# Substitutions in a nanobody against a HEAT repeat protein

## The starting design and its pose

The starting design was a 125-residue nanobody (VHH) lying across the helices of a HEAT repeat domain-containing protein from Actinomycetes.

Target sequence: MPVKAAAIVGCMTARELVDRFGRANAEERFQALRLLVPGKTESPVLGPFLLATANDVAEDDLVRVEAIRAIPLLDFTDPDLAVTCREALFRLVGEDEDWDVRNAAGCAVFDLPGAQDSIEPMRAMMAAEPEELVRENVSAAISLFLRRS

Starting nanobody: QVQLQESGGGLVQAGGSLRLSCAASGRTFEDYDMGWYRQAPGKEREFVATIEYNLMKLYADSVKGRFTISRDNAKNTVYLQMNSLKPEDTAVYYCAAQRTYRRGGEGVREPDEYWGQGTQVTVSS

The two are predicted to dock like this:
Amino acid sequence: MPVKAAAIVGCMTARELVDRFGRANAEERFQALRLLVPGKTESPVLGPFLLATANDVAEDDLVRVEAIRAIPLLDFTDPDLAVTCREALFRLVGEDEDWDVRNAAGCAVFDLPGAQDSIEPMRAMMAAEPEELVRENVSAAISLFLRRS
Amino acid sequence: QVQLQESGGGLVQAGGSLRLSCAASGRTFEDYDMGWYRQAPGKEREFVATIEYNLMKLYADSVKGRFTISRDNAKNTVYLQMNSLKPEDTAVYYCAAQRTYRRGGEGVREPDEYWGQGTQVTVSS
């Protein structure tokens, strides 16, 4: 693993990351998101950015997955952001054609504020989910949430 | 603070199987997202598989259906079962760990990432 990549991400502001993202190749975008550690005040910039990346069907699927995995790392002091993220993740679970994206979205819901209220709706969605690994992973995420709550 | 040691690499014929192990030192292993990456000579490192602290599994398209990642939190160990091996799977395989956990309803990711020294997998045709 290149130590320089981790150090660069750790030093960049959210604005710098967003500005550079479009010039990066898919592997660079994947690594930047996988290593992203959002600052407490960066949600106004990173929230819209991560949501846009997650919803971009033209984007590399692993980059989309890493954007989804980063969403729960945001500061959710603003409850409107939490609602927006929850709604976006449920939409991806129900509508996205890429099962890797549905998988990541279904699991990420249980790391958001208010995850208790998502259990029953997510179980209903999983009854219609065709991919076994997605059902298995989301079931595990629900079980872990329940043990910790 | 976490040390990772891979094992299980070796030489195998195409169509064969290998099981890689990654032993981790330290406490709170169950909080770590664990992953496997590989690097072939002259190529960039590529993602192979992850298993998160919440047991979510993710695979690169090139290995789906052939590789299975698993973890044993009691033994602080992550495994990669590699079946139906192909010559293009030849690479040094690296284990990686990053701590992600829940605090007050928020996910927290620690900035440090830990890597093993790698184990060689060679698939002959």
């Amino acid at each position: 693993m290149p130590v320089k990549a981790a150090a660069i991400v750790g030093c960049m502001t959210a604005r710098e990351l967003v500005d550079r993202f479009g010039r990066a190749n898919a592997e660079e975008r994947f690594q930047a998101l996988r290593l992203l550690v959002p600052g407490k005040t960066e949600s106004p910039v990173l929230g819209p950015f991560l949501l846009a990346t997650a919803n971009d069907v033209a984007e590399d699927d692993l980059v989309r997955v890493e954007a989804i995995r980063a969403i729960p790392l945001l500061d959710f002091t603003d409850p409107d952001l939490a609602v927006t993220c929850r709604e976006a993740l449920f939409r991806l679970v129900g509508e996205d054609e890429d099962w890797d994206v549905r998988n990541a979205a279904g699991c990420a819901v249980f790391d958001l504020p208010g995850a208790q209220d998502s259990i029953e709706p997510m179980r209903a969605m999983m009854a219609a989910e065709p991919e076994e690994l997605v059902r298995e992973n989301v079931s595990a995420a629900i079980s872990l949430f329940l043990r910790r709550s | 603070q976490v040390q990772l040691q891979e094992s299980g690499g070796g030489l195998v014929q195409a169509g064969g199987s290998l099981r890689l192990s990654c032993a981790a030192s330290g406490r709170t292993f169950e909080d770590y997202d664990m992953g496997w990456y590989r690097q072939a000579p002259g190529k960039e490192r590529e993602f192979v598989a992850t298993i998160e602290y919440n047991l979510m599994k993710l695979y690169a398209d090139s290995v789906k259906g052939r590789f299975t990642i698993s973890r044993d939190n009691a033994k602080n160990t992550v495994y990669l079962q590699m079946n139906s091996l192909k010559p293009e799977d030849t690479a040094v395989y690296y284990c990686a760990a990053q701590r992600t956990y829940r605090r007050g309803g928020e996910g927290v990711r620690e900035p440090d990432e830990y890597w093993g020294q790698g184990t060689q997998v060679t698939v002959s045709s």

All structures and binding outcomes here were predicted by a model, and none was measured in an experiment. Residues are numbered sequentially along each chain, without an antibody numbering scheme.

All three binding loops met the target. In CDR1, Asp31 and Asp33 formed salt bridges with target Arg148 and Arg69, respectively. In CDR2, Glu52 also paired with target Arg69, Tyr53 hydrogen-bonded to target Asp111, and Leu55, Met56 and Leu58 rested against the helices. In CDR3, Arg109 bonded to the target backbone and Glu113 paired with target Arg34. The framework took part too, with Tyr37 against target Arg34 and Phe47 against target Phe30 and Leu62.

Each step made one substitution in the running best, initially the starting design, and was judged against it.

## CDR3 and CDR2 at the target surface

Step 1 was Gly105→Trp, which, from what the model said, likely diminished binding greatly. Gly105, in CDR3, had only grazed target Pro113. With tryptophan there, the model could not place the binder reliably, so there were no new contacts to interpret. Glycine allows backbone angles that other residues adopt poorly, and the loop may have needed that freedom. The substitution was dropped.

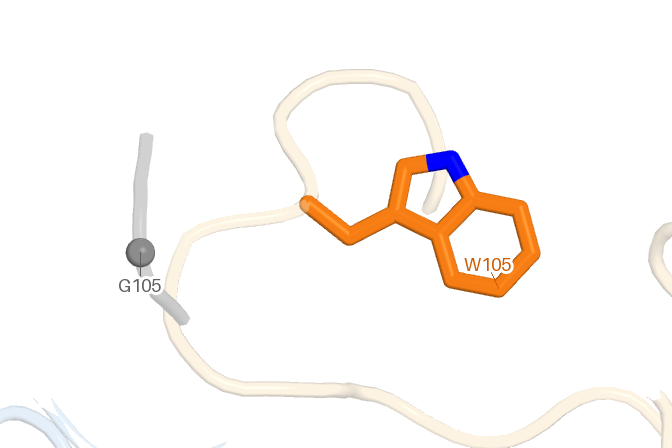
Gly105→Trp laid onto the earlier pose, with the old side chain gray and the new one orange; target residues, blue in close-ups, are too distant to be drawn here. These views use one predicted model apiece and draw its polar contacts as dashes; only those that persist from model to model count as bonds in the text.

In step 2, the modeling suggested that Gly105→Gln, versus the running best, loosened binding by a wide margin. The light touch on target Pro113 again gave way to an uncertain pose. Glutamine is smaller and more polar than tryptophan, so aromatic bulk alone seemed an unlikely explanation. Glycine stayed.

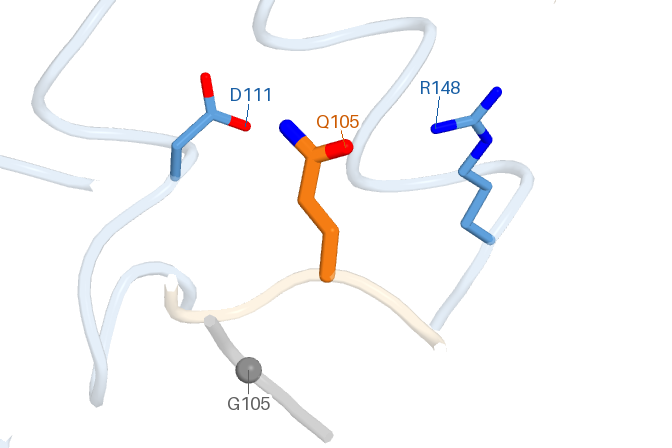
Gly105→Gln laid onto the earlier pose, with target Asp111 and Arg148.

Step 3, in summary: Thr50→Trp, with predicted binding sharply downward. Thr50 sat at the start of CDR2, just within reach of target Arg69, and the variant had no dependable pose. An indole ring may have been too large for a spot so near the salt bridges to that arginine. Threonine was retained.

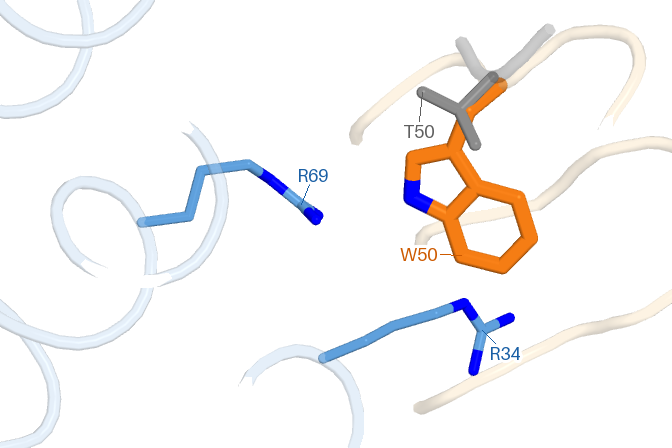
Thr50→Trp, with target Arg34 and Arg69.

In step 4, Thr100→Val appeared to impair predicted binding severely. This CDR3 threonine had made only marginal contact with target Leu73, and the valine variant could not be placed with confidence. The contacts did not explain so large a loss. Valine has nearly the same shape but lacks the hydroxyl, which may have helped organize the loop. The substitution was set aside.

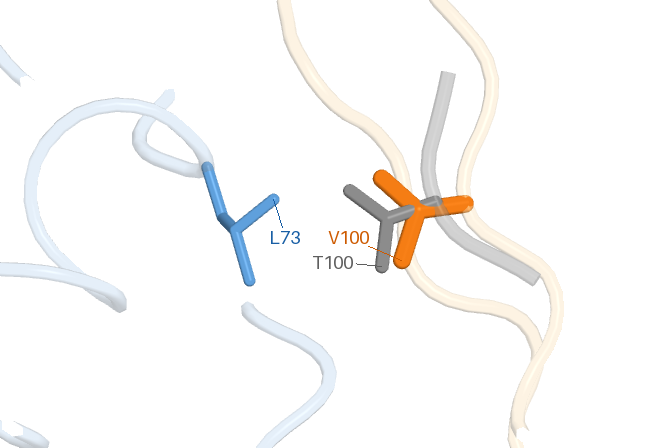
Thr100→Val, with target Leu73.

Step 5, Gly105→Met, was computed to be a strongly affinity-reducing change. Where glycine had brushed target Pro113, methionine left the complex unresolved. Aromatic, polar and flexible nonpolar side chains had now fared alike, which suggested that the loop depended on glycine's small size or backbone freedom. The starting design remained the running best.

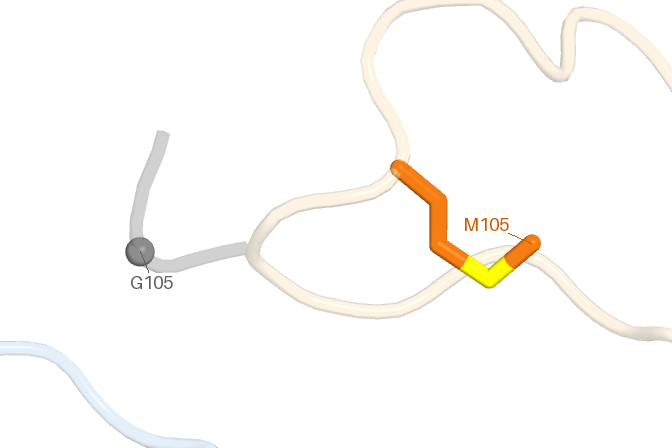
Gly105→Met laid onto the earlier pose, with no target residue near enough to be drawn.

For step 6, the prediction was that, should the binder carry Gly107→Leu, its affinity would rise greatly. Gly107, also in CDR3, had scarcely reached target Pro72 and Leu73. Leucine settled against both and against target Asp111, plausibly burying a largely nonpolar patch that glycine had left uncovered.

Nearby, binder Glu106 moved away from the like charge of target Asp75, while binder Arg102 lost its hydrogen bond to the backbone of target Asp111 and approached target Arg148. Two glycines in one loop had thus responded very differently to gaining a side chain. The Leu107 variant became the running best.

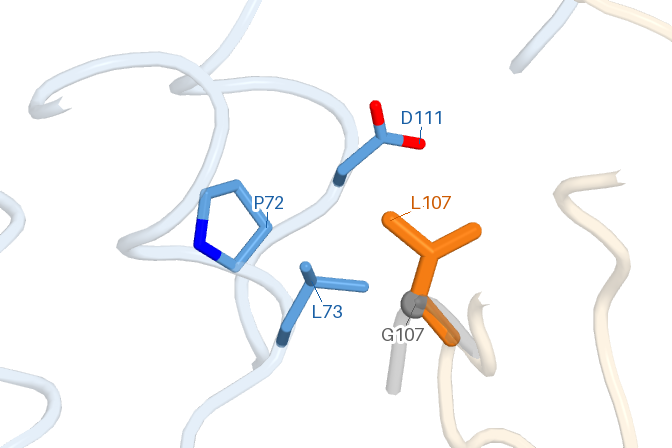
Gly107→Leu, with target Pro72, Leu73 and Asp111.

## Polar side chains facing the target's arginines

Step 7 was Asn54→Asp, which according to the model likely diminished binding. Asn54, in CDR2, had lightly touched target Cys107, Asp111 and Leu144. Aspartate formed a salt bridge with target Arg69, but binder Asp33 lost its own bridge to that residue. Binder Glu52 also came close to the like charge of target Glu66, and binder Met56 lost contact with target Asn103 and Asn137. Another carboxylate probably crowded an already acidic neighborhood, merely trading one salt bridge for another. Asparagine was kept.

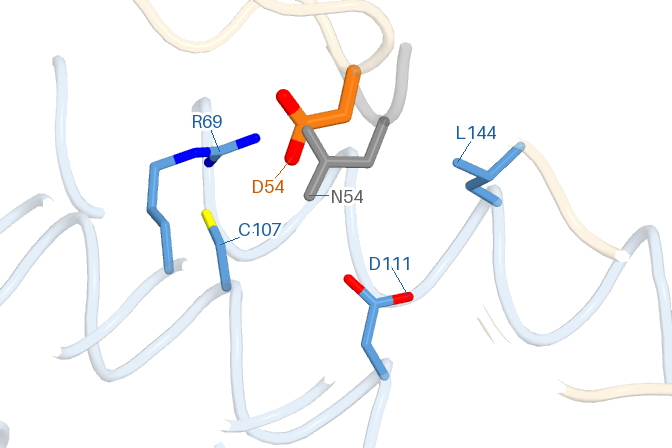
Asn54→Asp, with target Arg69, Cys107, Asp111 and Leu144.

In step 8, the modeled complex suggested that Gln98→Asp loosened binding greatly. Gln98, near the base of CDR3, had skimmed target Arg34 and Leu35. The shorter aspartate kept only a faint contact with Arg34 and formed no salt bridge. This small change in contacts did not account for the size of the drop, although an unpaired charge at the loop's base may have been costly. The running best was unchanged.

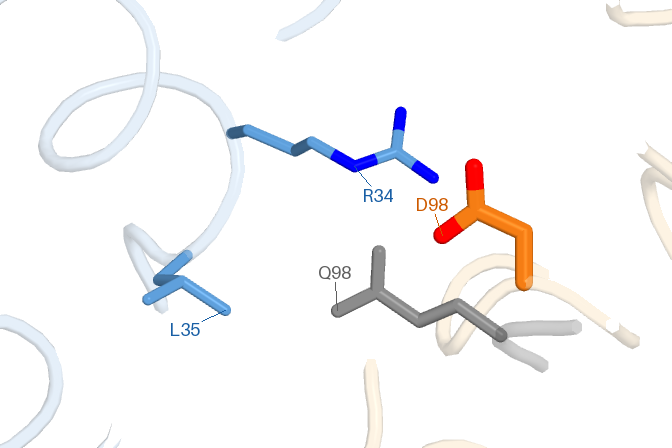
Gln98→Asp, with target Arg34 and Leu35.

Step 9, in brief: Arg109→Ile, with predicted binding steeply downward. This CDR3 arginine had hydrogen-bonded to the backbone of target Leu33, Arg34 and Leu36, where a helix runs into a loop. It had also lain against target Val37 and Leu73, despite the nearby positive charge of target Arg69. The isoleucine variant gave no trustworthy pose. Exposed carbonyls at a helix end suit arginine's hydrogen-bond donors, and isoleucine's side chain has none, so an anchor was probably lost. Arginine stayed.

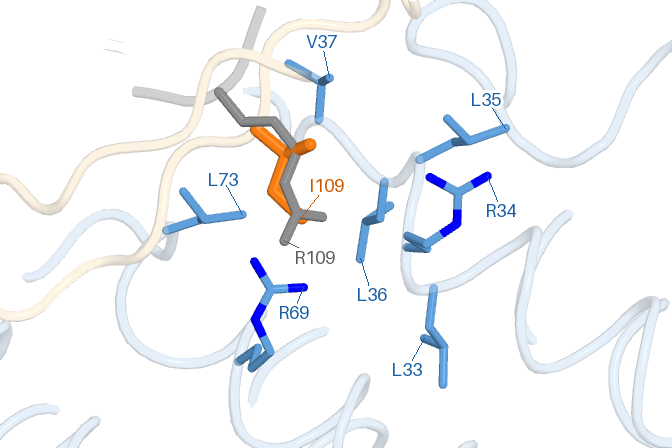
Arg109→Ile laid onto the earlier pose, with target Leu33 through Val37, Arg69 and Leu73.

In step 10, Glu52→Tyr appeared to improve modeled binding. The CDR2 glutamate had lain against target Arg69 and formed a salt bridge with it. Tyrosine gave up the bridge, kept the packing and added a hydrogen bond to target Glu66. A neutral ring with a hydroxyl may better suit a surface where opposite charges sit side by side.

The gain came despite several losses: binder Met56 and Tyr59 drew away from target Asn137 and Leu133, respectively, and binder Lys57 lost its backbone hydrogen bond to target Asn103. Tyr52 joined Leu107 in the running best.

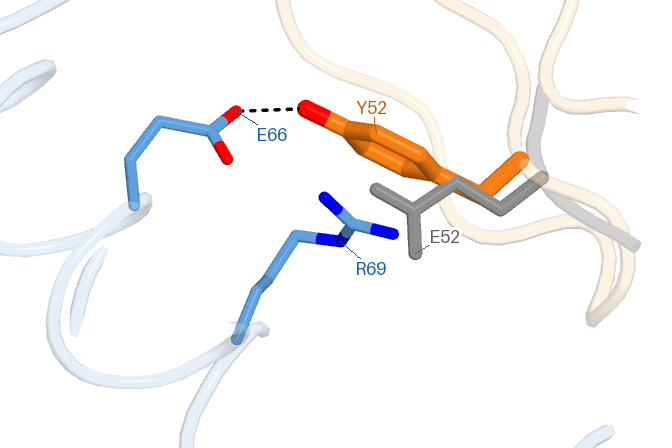
Glu52→Tyr, with target Glu66 and Arg69.

Step 11, Arg102→Tyr, was roughly affinity-neutral in the predicted complex. In the running best, this CDR3 arginine formed a salt bridge with target Asp111 while lying against the like-charged target Arg148. Tyrosine hydrogen-bonded to both and stayed against Arg148, so the loss of an attraction and of a repulsion may have canceled out. Elsewhere, binder Tyr37 gained packing with target Arg34, and binder Tyr53 lost it with target Leu144. The substitution was not carried forward.

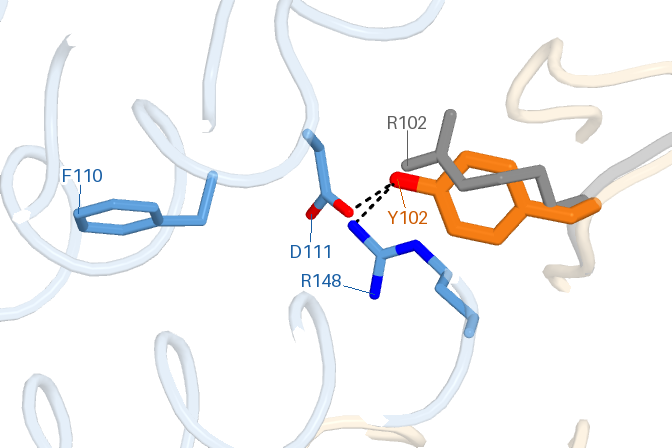
Arg102→Tyr, with target Phe110, Asp111 and Arg148.

For step 12, the model indicated that, should the binder carry Gln98→Phe, its affinity would fall. Phenylalanine pressed against target Arg34 and Leu35, which glutamine had hardly reached, but the salt bridge between binder Glu113 and target Arg34 disappeared. The added packing apparently did not repay that loss. Together with step 8, this suggested that a neutral, polar side chain fitted beside Arg34 better than an acid or a bulky ring. Glutamine was retained.

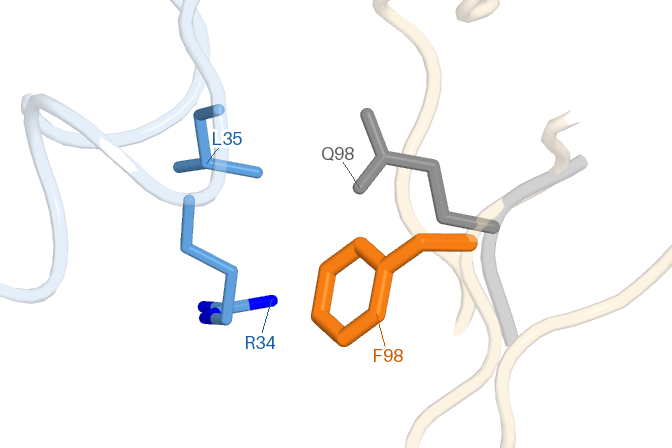
Gln98→Phe, with target Arg34 and Leu35.

## CDR2 beside target Asn103 and Asn137

Step 13 was Lys57→Arg, which, going by the model, likely had little effect on binding. Lys57 had been in loose contact with target Asn103 and Asn137. Arginine reached target Leu133 and Glu136 as well, but just as faintly, and binder Leu58 gained contact with target Asp100. One long, positive side chain had replaced another without forming a specific bond, which fitted the flat result. The running best did not change.

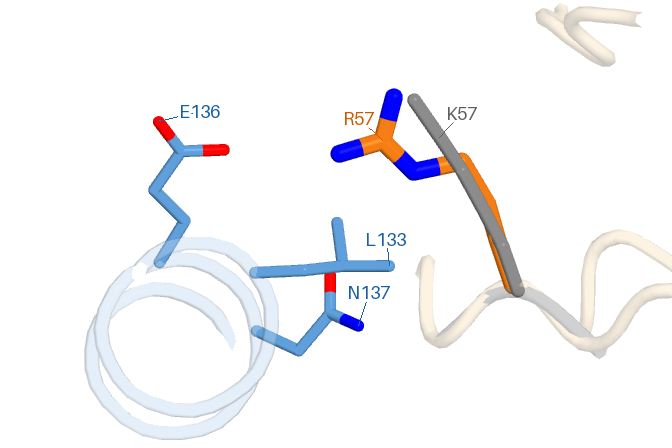
Lys57→Arg, with target Leu133, Glu136 and Asn137.

In step 14, the modeled complex suggested that Lys57→Thr tightened binding. In place of lysine's glancing contacts, threonine hydrogen-bonded to target Asn137 and restored the backbone hydrogen bond to target Asn103 that had been lost in step 10. Binder Leu55 also settled against target Ala140, and binder Lys64 against target Trp99. A short side chain with a hydroxyl probably let this stretch sit more snugly than lysine or arginine did. Thr57 was carried forward with Tyr52 and Leu107.

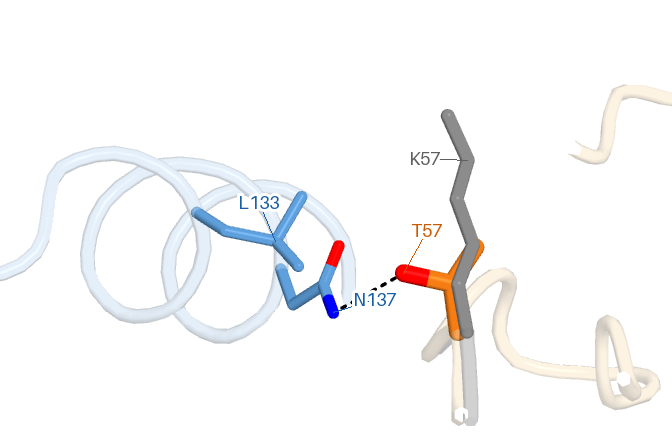
Lys57→Thr, with target Leu133 and Asn137.

## The surroundings of target Arg69

Step 15, in summary: Arg109→Leu, with predicted binding downward. Leucine preserved the nonpolar contacts with target Val37 and Leu73 but none of the hydrogen bonds to the target backbone. Binder Asp33 also lost its salt bridge with target Arg69. A new hydrogen bond from binder Asn54 to target Asp111 and a contact between binder Glu113 and target Leu35 did not compensate. Leucine was less damaging than isoleucine had been, but both results pointed to a need for arginine's polar tip. Arg109 was kept.

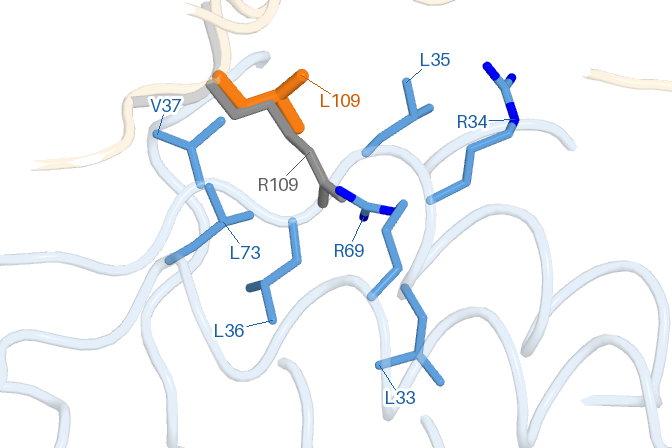
Arg109→Leu, with target Leu33 through Val37, Arg69 and Leu73.

In step 16, Met56→Leu appeared to impair computed binding. The CDR2 methionine had rested on target Ala104 and Cys107. Leucine touched both and added target Arg69 and Asn103, so the contacts alone did not explain the decline. Its branched shape may have fitted the helical surface less comfortably than the slender, flexible methionine. The substitution was dropped.

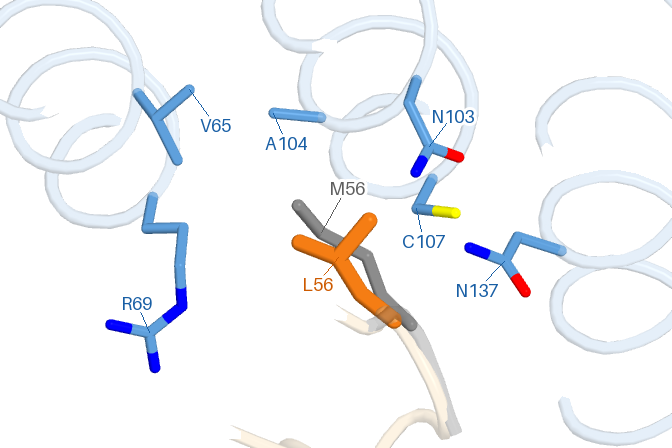
Met56→Leu, with target residues including Arg69, Asn103, Ala104 and Cys107.

Step 17, Asp33→Thr, was predicted to be an essentially affinity-neutral change. The CDR1 aspartate's salt bridge with target Arg69 vanished, and threonine made no lasting contact. Meanwhile, binder Arg109 was no longer close to the like charge of Arg69, and binder Tyr53 and Met56 gained packing with target Asp111 and Asn103, respectively. Binder Lys64 lost a salt bridge with target Asp61. Either the Asp33 bridge contributed little or these shifts offset its loss. Aspartate remained.

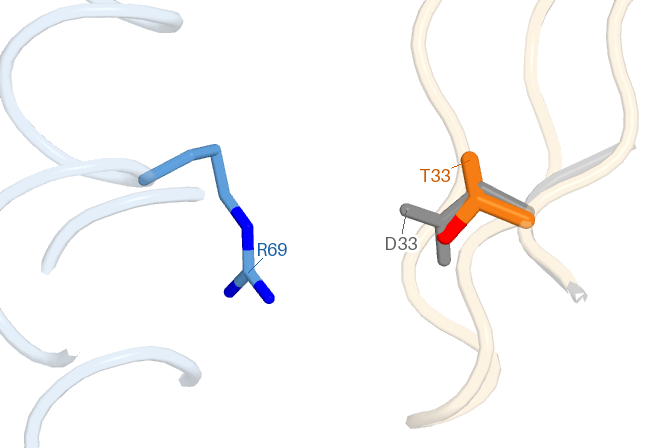
Asp33→Thr, with target Arg69.

## The whole interface

The best design overall carried Glu52→Tyr + Lys57→Thr + Gly107→Leu. It ranked far above the starting design in predicted binding, and its interface was modeled with confidence.

Final nanobody: QVQLQESGGGLVQAGGSLRLSCAASGRTFEDYDMGWYRQAPGKEREFVATIYYNLMTLYADSVKGRFTISRDNAKNTVYLQMNSLKPEDTAVYYCAAQRTYRRGGELVREPDEYWGQGTQVTVSS

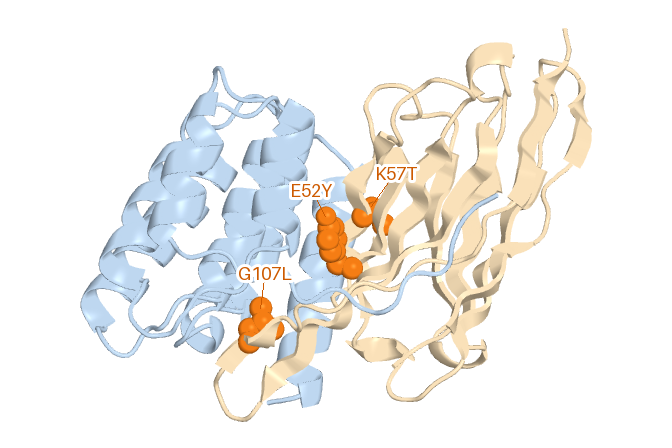
The final complex, with the target pale blue, the binder pale orange and the substituted side chains Tyr52, Thr57 and Leu107 as orange spheres.

## What this target wants from a binder

In CDR3, the predictions favored a nonpolar leucine at position 107 to cover target Pro72 and Leu73, and arginine at 109 to bond with the backbone of target Leu33, Arg34 and Leu36. In CDR2, they favored neutral hydrogen-bonding residues: tyrosine at 52 for target Glu66 and Arg69, and threonine at 57 for target Asn103 and Asn137. Between these, methionine at 56 was preferred to leucine over target Ala104 and Cys107. Binder Phe47, Leu58 and Glu113 also held contacts in both the starting and final models, though none was varied.

The predictions argued against replacing binder Gly105, putting tryptophan at 50, removing the hydroxyl at 100 or making 109 aliphatic. They also disfavored aspartate at 54 or 98 and phenylalanine at 98. Positions 33 and 102 each gave up a salt bridge at little predicted cost, whereas several residues that hardly met the target were sensitive. Overall, the model favored side chains that covered nonpolar surface or added well-placed hydrogen bonds, while leaving intact the residues that probably shaped the loops.